Student: The site on this target, a tail terminator protein, includes the only cysteine in its sequence. How does the starting minibinder sit there?

Target: MASIREQILQSLTTTLAATSGVRAVYRSRAEAFGRSEAPVLVIQPGPGRAVRHSTCKLHHTLDVEVIVHTRGATPDSLADPIIVSAHALIMADTTIGGLAVDIVPTNSDPQIDPGDLSSMWWVHTYEVQYRTRDADLTQA

Starting binder: NGYEEFLRLVKEFEEIKKEYDETVEKVKSLYKKQALKKIGVLALWAVEDITDELNAGLISAEEAKRRVRELIEMLKELIKAN

In silico complex, binder last:
Amino acid sequence: MASIREQILQSLTTTLAATSGVRAVYRSRAEAFGRSEAPVLVIQPGPGRAVRHSTCKLHHTLDVEVIVHTRGATPDSLADPIIVSAHALIMADTTIGGLAVDIVPTNSDPQIDPGDLSSMWWVHTYEVQYRTRDADLTQA
Amino acid sequence: NGYEEFLRLVKEFEEIKKEYDETVEKVKSLYKKQALKKIGVLALWAVEDITDELNAGLISAEEAKRRVRELIEMLKELIKAN
């Protein structure tokens, strides 16, 4: 059984498969992208925090990174319609099918490749709030 | 007994929650639908909190039942309005 965190990530990746303007959507990618692979969307977990909500429940705050990778003369401009599409998809159901109570954007960090100024990774962080039992990450 | 009555109310809540979710899926306004989905998640979490508090001996079965009835009534009113 997958953790609630993993179920959230899988659900968001499925939702984001419909993002306009990308060649592919990845759940994490360890390898560098070739020049012809852009534009792409990468979804991966960021930091998580937990606090005790009750005697047997934890409240979790999870960062989810939605990364737009573009390549071109103005890669930041190329990323804009992609994140507009992705954001609309995410915000269509801020409960992520009931796995969470909320998801909100919290940070936007454009990162140009210092070795290739035409290449950009724009990291858009969304914060997800969900709950699990304190002894079982697979159950709310 | 009071605990058995509480468990029956939680089951009733679960059935109303299913009807609530079906009603919410038919709502045309995206903004309204999202607000109602959040309310549904919060209501479910509240019932789980009430159950945990009762099982830990922090509230009486009568208080637990009262709180679950309030949540059931809230969901019924929202179904009726939509």
């Amino acid at each position: 059984m997958a953790s609630i965190r993993e179920q959230i990530l899988q659900s968001l990746t499925t939702t984001l498969a419909a993002t306009s303007g990308v060649r592919a959507v990845y759940r994490s990618r360890a390898e560098a992208f070739g020049r012809s692979e852009a534009p792409v969307l990468v979804i991966q977990p960021g930091p998580g925090r937990a606090v005790r909500h009750s005697t047997c429940k934890l409240h979790h705050t999870l960062d989810v990174e939605v990364i737009v990778h573009t390549r071109g003369a103005t890669p930041d401009s190329l990323a804009d319609p992609i994140i507009v599409s992705a954001h609309a998809l995410i915000m269509a159901d801020t409960t992520i099918g009931g796995l969470a109570v909320d998801i909100v954007p919290t940070n936007s960090d454009p990162q140009i490749d210092p070795g290739d100024l035409s290449s950009m990774w724009w990291v858009h962080t969304y914060e997800v709030q969900y709950r699990t039992r304190d002894a079982d990450l697979t159950q709310a | 007994n009071g605990y058995e009555e509480f468990l029956r109310l939680v089951k009733e809540f679960e059935e109303i929650k299913k009807e609530y979710d079906e009603t919410v899926e038919k709502v045309k306004s995206l903004y309204k639908k999202q607000a109602l989905k959040k309310i549904g998640v919060l209501a479910l979490w509240a019932v789980e909190d009430i159950t945990d508090e009762l099982n830990a001996g922090l509230i009486s079965a009568e208080e637990a039942k009262r709180r679950v009835r309030e949540l059931i009534e809230m969901l019924k009113e929202l179904i009726k309005a939509n």

Tutor: Its second helix lies across the site. At one end, binder Asp52 rests on that cysteine, Cys56, and pairs with target Lys57 and Arg133. Midway, binder Val41, Leu42 and Trp45 gather around target Val101. At the other end, binder Gln34 and Lys37 meet the target stretch from Ala92 to Thr94. Every structure and outcome here is computed, not measured in a laboratory.

Student: The first round swaps binder Lys37 to Arg and Ala56 to Phe. Which way does affinity move?

Tutor: Upward, in the prediction, so this becomes the current lead. Arg37 keeps lysine's salt bridge to target Asp93, packs against that residue and hydrogen-bonds to the backbone of target Ala92. Phe56 reaches the target's cysteine, where alanine had no steady contact. Either swap could be responsible.

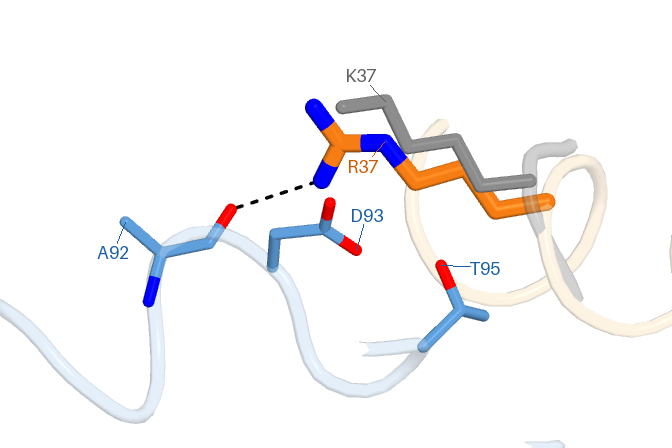
Lys37 to Arg beside target Ala92, Asp93 and Thr95, with the old side chain gray, the new one orange and target residues blue. The close-ups each come from a single predicted structure, whose polar contacts are dashed; the text counts only contacts that most of the models share.

Student: Good or bad for binding: Arg37 to Leu with Glu48 to Ser?

Tutor: Good, by the prediction, and both carry forward. Leu37 gives up arginine's polar bonds and only grazes target Asp93 and Thr95. Ser48 trades a salt bridge with target Lys57 for a hydrogen bond, and binder Val41 gains contact with target Gly98. Those exchanges don't readily explain the gain.

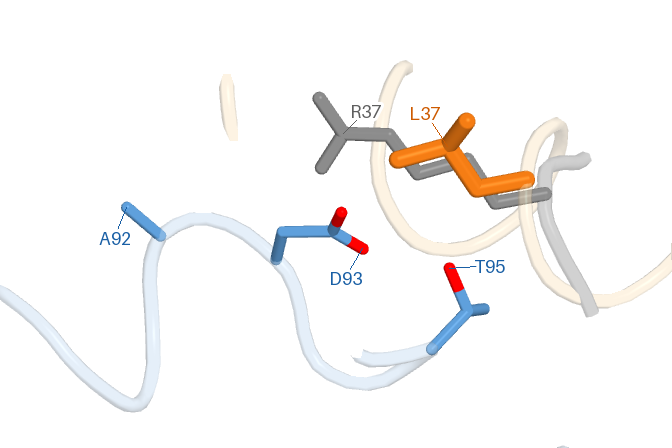
Arg37 to Leu, near target Ala92, Asp93 and Thr95.

Student: Does the lead lose or gain affinity with Leu30 to Asn, Leu42 to Thr and Ser48 to Thr?

Tutor: It is predicted to lose. Position 30 brushes target Met91 and Ala92 either way, and Thr48 keeps the bond to target Lys57. But Thr42 mostly loses leucine's packing on target Val101, and binder Asp52 loses its salt bridge to Lys57. Both losses could contribute.

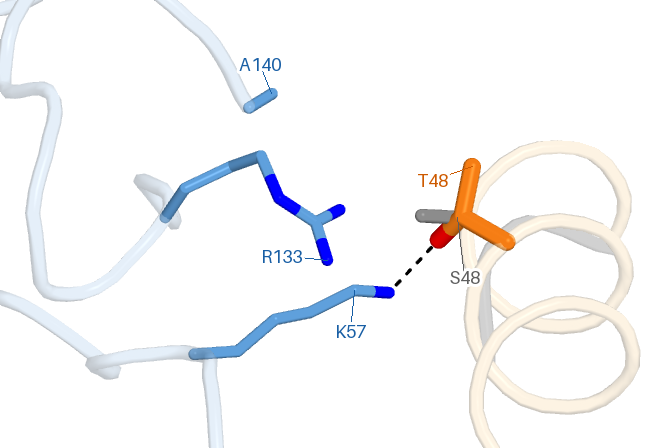
Ser48 to Thr, with target Lys57, Arg133 and Ala140.

Student: Suppose we swap Val24 to Ala, Gln34 to Asn and Arg67 to Gln. An upgrade?

Tutor: Yes, a predicted upgrade, and all three join the lead. Gln34 was bonding to target Ala92 and Thr94. The shorter Asn34 bonds to the backbone of Met91 and Thr94 and packs on Thr94, while binder Lys33 picks up the Ala92 backbone. Positions 24 and 67 have no steady target contact, so Asn34 is the likeliest contributor, though this round doesn't isolate it.

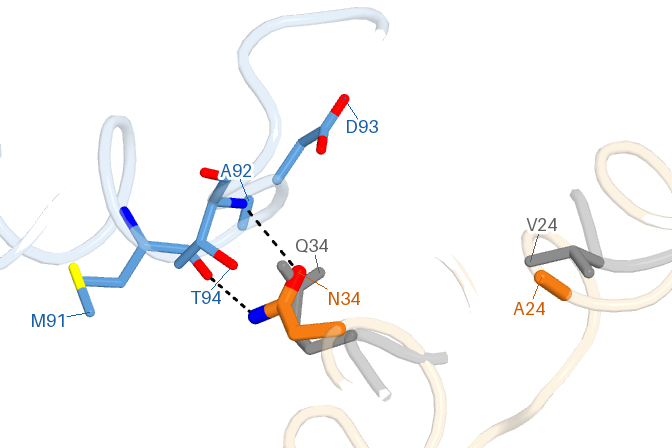
Gln34 to Asn and Val24 to Ala, with target Met91, Ala92, Asp93 and Thr94.

Student: Can Lys32 to Ile with Asn34 to Ile out-bind the current lead?

Tutor: No, it falls short in the model. Position 32 stays off the target. Isoleucine's side chain cannot hydrogen-bond, so position 34 loses its hold on target Met91 and Thr94, and binder Lys33 lets go of target Ala92. That exposed backbone probably prefers a polar partner.

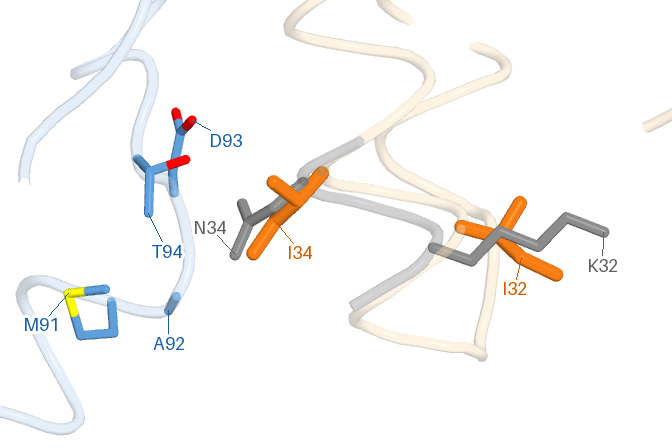
Asn34 to Ile and Lys32 to Ile, with target Met91 through Thr94.

Student: Is Asn34 to Lys with Leu37 to Ala predicted to be the better binder?

Tutor: No, predicted far worse. Lys34 keeps the bond to target Met91 but loses Thr94, and the bond from binder Lys33 to target Ala92 goes too. Ala37 packs on target Thr95 but no longer touches Asp93. The two swaps' effects can't be separated.

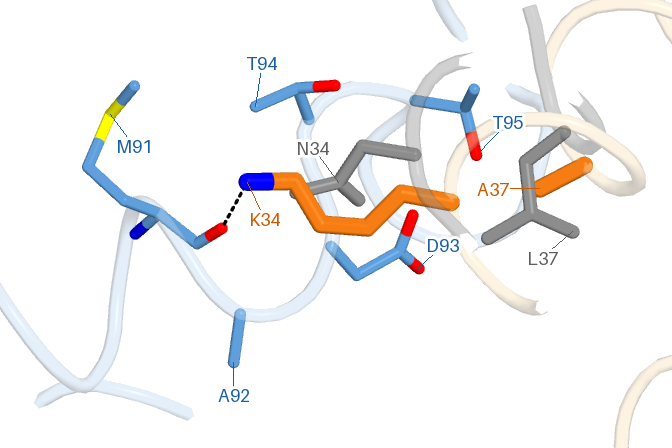
Asn34 to Lys and Leu37 to Ala, beside target Met91 through Thr95.

Student: Where does affinity go with Leu42 to Val and Asp52 to Thr?

Tutor: Downward, as computed. Val42 hardly reaches target Val101, which leucine packed against. Neutral Thr52 forfeits the salt bridges to target Lys57 and Arg133 and only skims Cys56. New hydrogen bonds from binder Ser48, including one to target Ala140, apparently don't compensate.

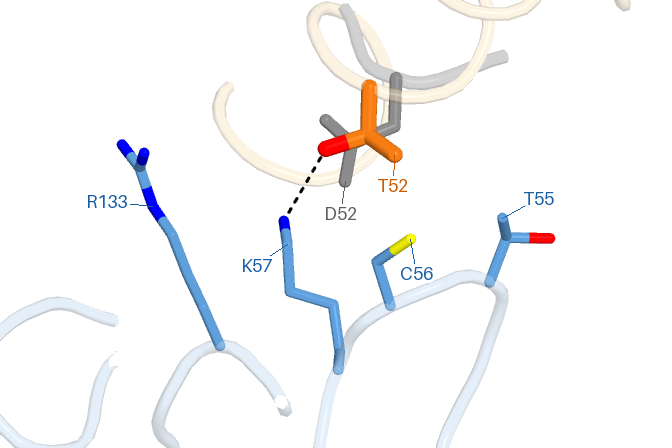
Asp52 to Thr, with target Thr55, Cys56, Lys57 and Arg133.

Student: Lys33 to Arg, Leu37 to Ile and Lys38 to Arg: good or bad?

Tutor: Bad, and by a large predicted margin. Arg33 loses the bond to target Ala92, and binder Asn34 stops packing on target Thr94. Yet Ile37 packs on target Thr95, and Arg38 keeps the salt bridge to target Asp102 while adding bonds to Thr94 and Val101. The contacts don't account for so large a drop.

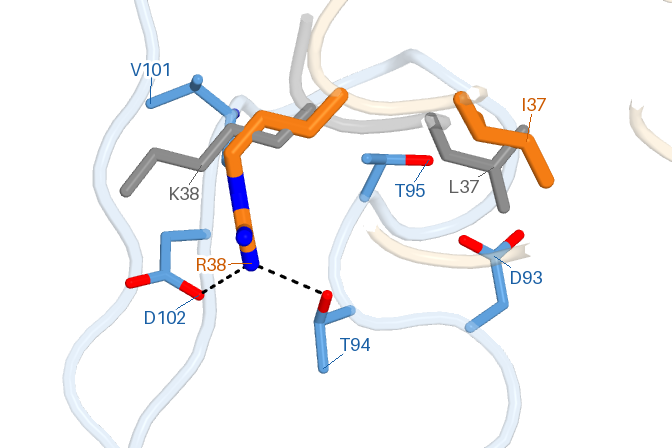
Lys38 to Arg and Leu37 to Ile, with target Asp93, Thr94, Thr95, Val101 and Asp102.

Student: Is affinity lost or gained with Trp45 to Glu and Asp52 to Tyr?

Tutor: The prediction is a heavy loss, with no reliable placement of the binder. Trp45 spreads its broad ring over target His59, Val101, Tyr130 and Arg131, a surface that glutamate is unlikely to cover. Tyrosine also lacks the charge that paired Asp52 with target Lys57 and Arg133. Either loss might be enough.

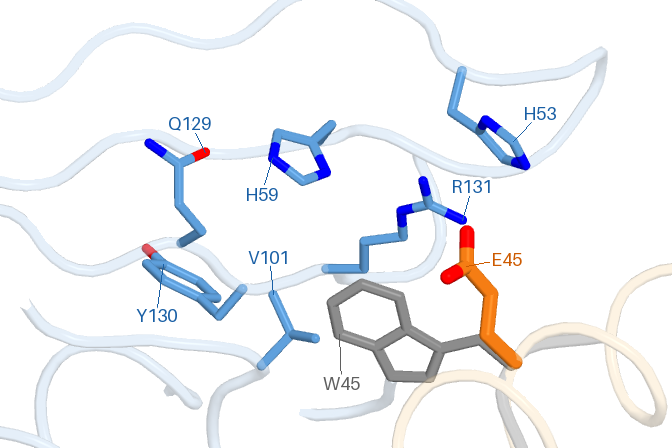
Trp45 to Glu, laid onto the earlier design's pose, with target His59, Val101, Tyr130 and Arg131.

Student: Would Lys38 to Ser be an upgrade?

Tutor: No, more of a wash in the prediction, so Lys38 stays. Lysine packs on target Val101 and pairs with Asp102, whereas serine bonds to the Val101 backbone. Either that bond compensates or the salt bridge is worth little.

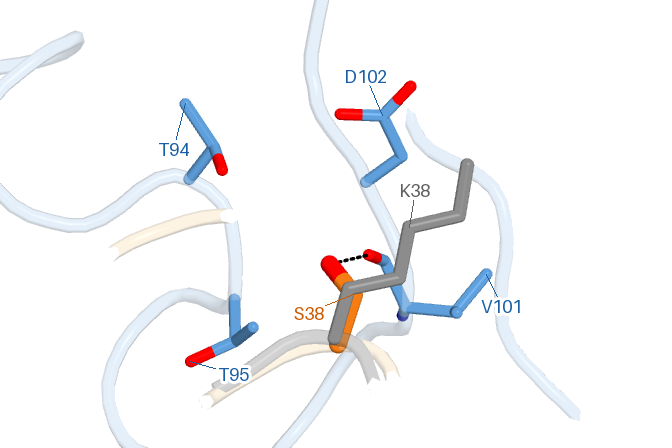
Lys38 to Ser, near target Thr94, Thr95, Val101 and Asp102.

Student: Can Leu30 to Glu with Leu37 to Val beat the lead?

Tutor: No, it is modelled to fall far short. Leu30 packed on target Met91 and Ala92, while Glu30 only brushes Ala92. Val37 packs on target Thr95, but binder Lys33 and Asn34 lose their bonds to target Ala92 and Met91. An acid may suit this greasy spot poorly, though the valine could share the blame.

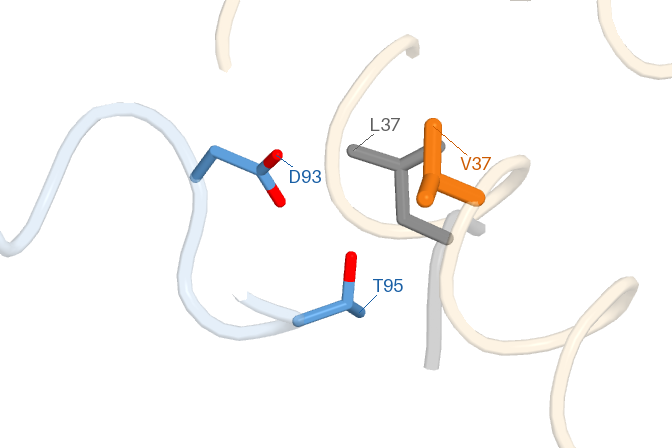
Leu37 to Val, beside target Asp93 and Thr95.

Student: Is Val41 to Met with Ser48 to Val predicted to bind better?

Tutor: No, predicted much worse, and the binder finds no convincing position. Val41 nestles against target Thr95, Gly98 and Val101, where a longer chain may not fit. Valine at 48 also lacks the hydroxyl that serine offered target Lys57.

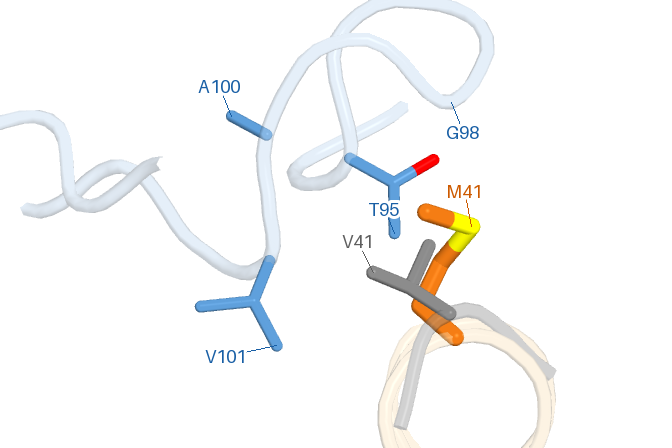
Val41 to Met, with target Thr95, Gly98, Ala100 and Val101.

Student: Which direction does Asp49 to Pro take affinity?

Tutor: Sharply downward, in the model. Asp49 hydrogen-bonds to target His53 and forms a salt bridge with Lys57. Proline does neither, merely grazing target Ser54, Lys57 and Arg131. It also lacks the backbone NH that a helix relies on, so distortion may add to the cost.

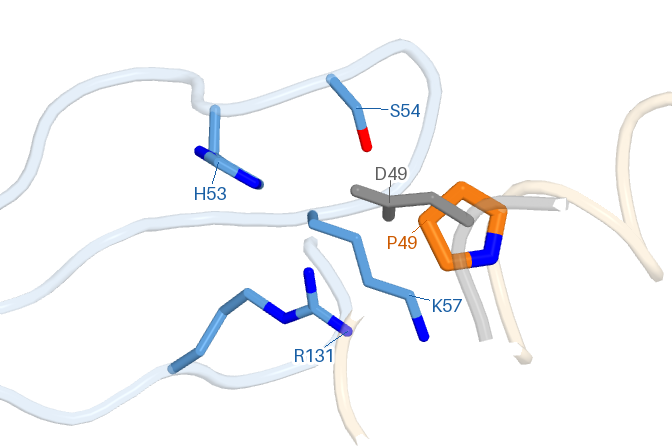
Asp49 to Pro, with target His53, Ser54, Lys57 and Arg131.

Student: Good or bad: Asn34 back to Gln?

Tutor: Bad, according to the prediction. Glutamine still bonds to target Met91 and Thr94, but asparagine's bond to the Thr94 backbone is gone, as is the one from binder Lys33 to target Ala92. This swap comes alone, so it suggests that the shorter amide fits this backbone better.

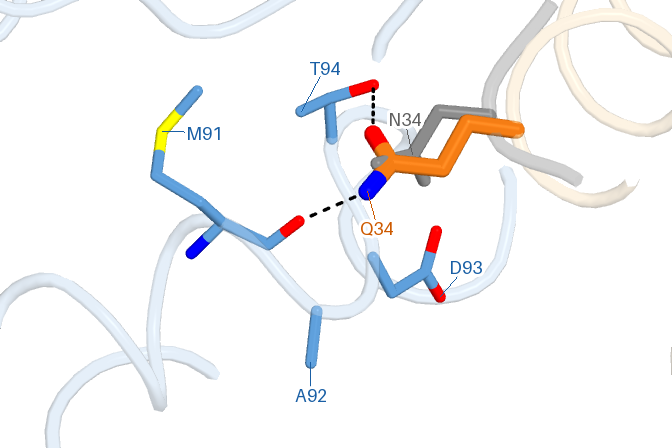
Asn34 to Gln, beside target Met91, Ala92, Asp93 and Thr94.

Student: Does Asp52 to Arg lose or gain affinity?

Tutor: It is predicted to lose a great deal, leaving no trustworthy pose. Aspartate paired with target Lys57 and Arg133, and arginine would bring a bulky positive group to those same positive charges. Together with the threonine and tyrosine variants, this points to a need for a small acid.

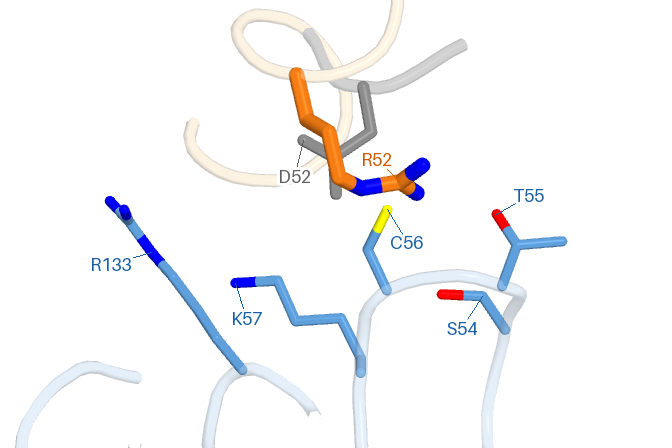
Asp52 to Arg, with target Ser54, Thr55, Cys56, Lys57 and Arg133.

Student: Suppose Asn1 goes to Ser. Is that an upgrade?

Tutor: No, the computed binding is about the same, and the lead stands. Neither residue makes steady contact with the target from this loop at the start of the binder.

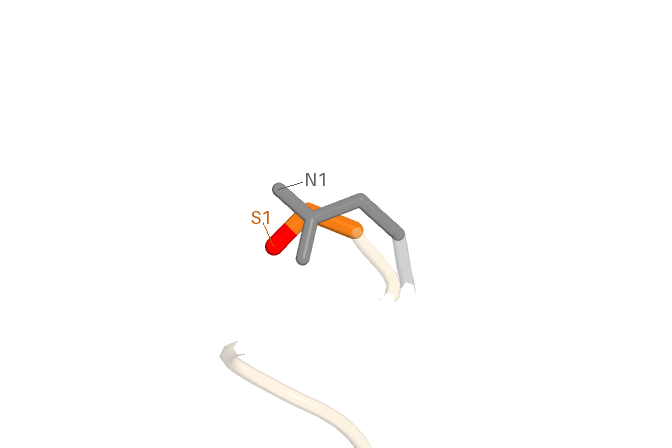
Asn1 to Ser, with no target residue close enough to draw.

Student: Can Leu37 to Ala, Val41 to Phe and Phe56 to Gln out-bind the lead?

Tutor: No, the prediction is far worse, with no dependable docking. A large ring at 41 may crowd target Thr95, Gly98 and Val101. The variant also removes the ring that rested on target Thr55 and Cys56, and leucine's light touch on target Asp93. No single swap can be blamed.

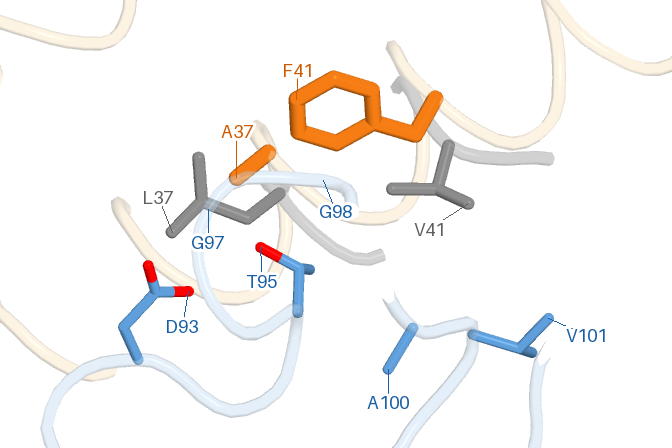
Val41 to Phe and Leu37 to Ala, with target Asp93, Thr95, Gly98 and Val101.

Student: Is Leu37 back to Arg predicted to be the better binder?

Tutor: Yes, predicted better, and it takes the lead. Leucine only grazed target Asp93 and Thr95. Arginine packs on both, forms a salt bridge with Asp93 and bonds to the Ala92 backbone, which binder Lys33 releases. In hindsight, the second round probably gained from Ser48 despite losing arginine, although the surrounding sequence has since changed.

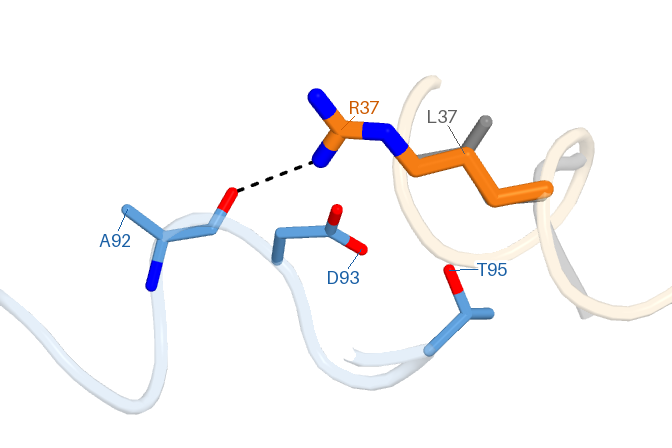
Leu37 to Arg, with target Ala92, Asp93 and Thr95.

Student: Which design is best overall?

Tutor: That one. It is predicted to bind far better than the start, with a confidently modelled interface, and carries Val24 to Ala, Gln34 to Asn, Lys37 to Arg, Glu48 to Ser, Ala56 to Phe and Arg67 to Gln.

Final binder: NGYEEFLRLVKEFEEIKKEYDETAEKVKSLYKKNALRKIGVLALWAVSDITDELNFGLISAEEAKRQVRELIEMLKELIKAN

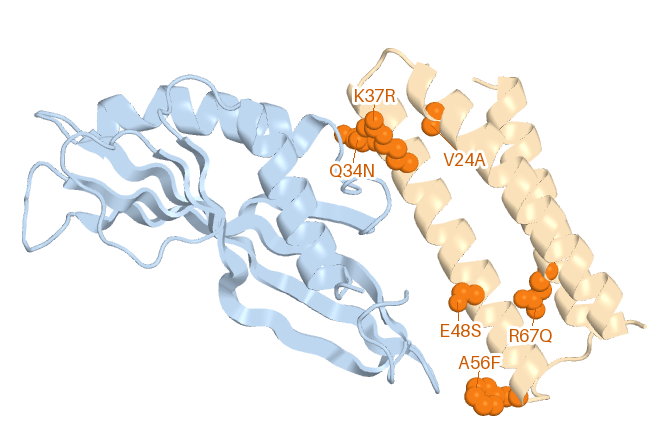
The final complex, with the target pale blue, the binder pale orange and side chains that differ from the start as orange spheres.

Student: So what does this target want from a binder?

Tutor: The predictions favor one helix that serves three patches. Along target Met91 to Thr95, they favor a short amide at binder position 34 for backbone hydrogen bonds and arginine at 37 to pair with Asp93, with Leu30 alongside. Around target Val101, they favor hydrophobic packing from a compact Val41, a longer Leu42 and a broad Trp45. Near target Lys57 and Arg133, they favor aspartates at 49 and 52 and a small hydroxyl at 48, with Phe56 covering the target's cysteine. Positions 1 and 38 both tolerate serine.

The clearest things to avoid, each predicted worse as a single swap, are positive charge at 52, proline at 49 and a longer amide at 34. Combined swaps also argue, less firmly, against bulk at 41, shorter side chains at 42, polar residues at 30 and removing the ring at 45.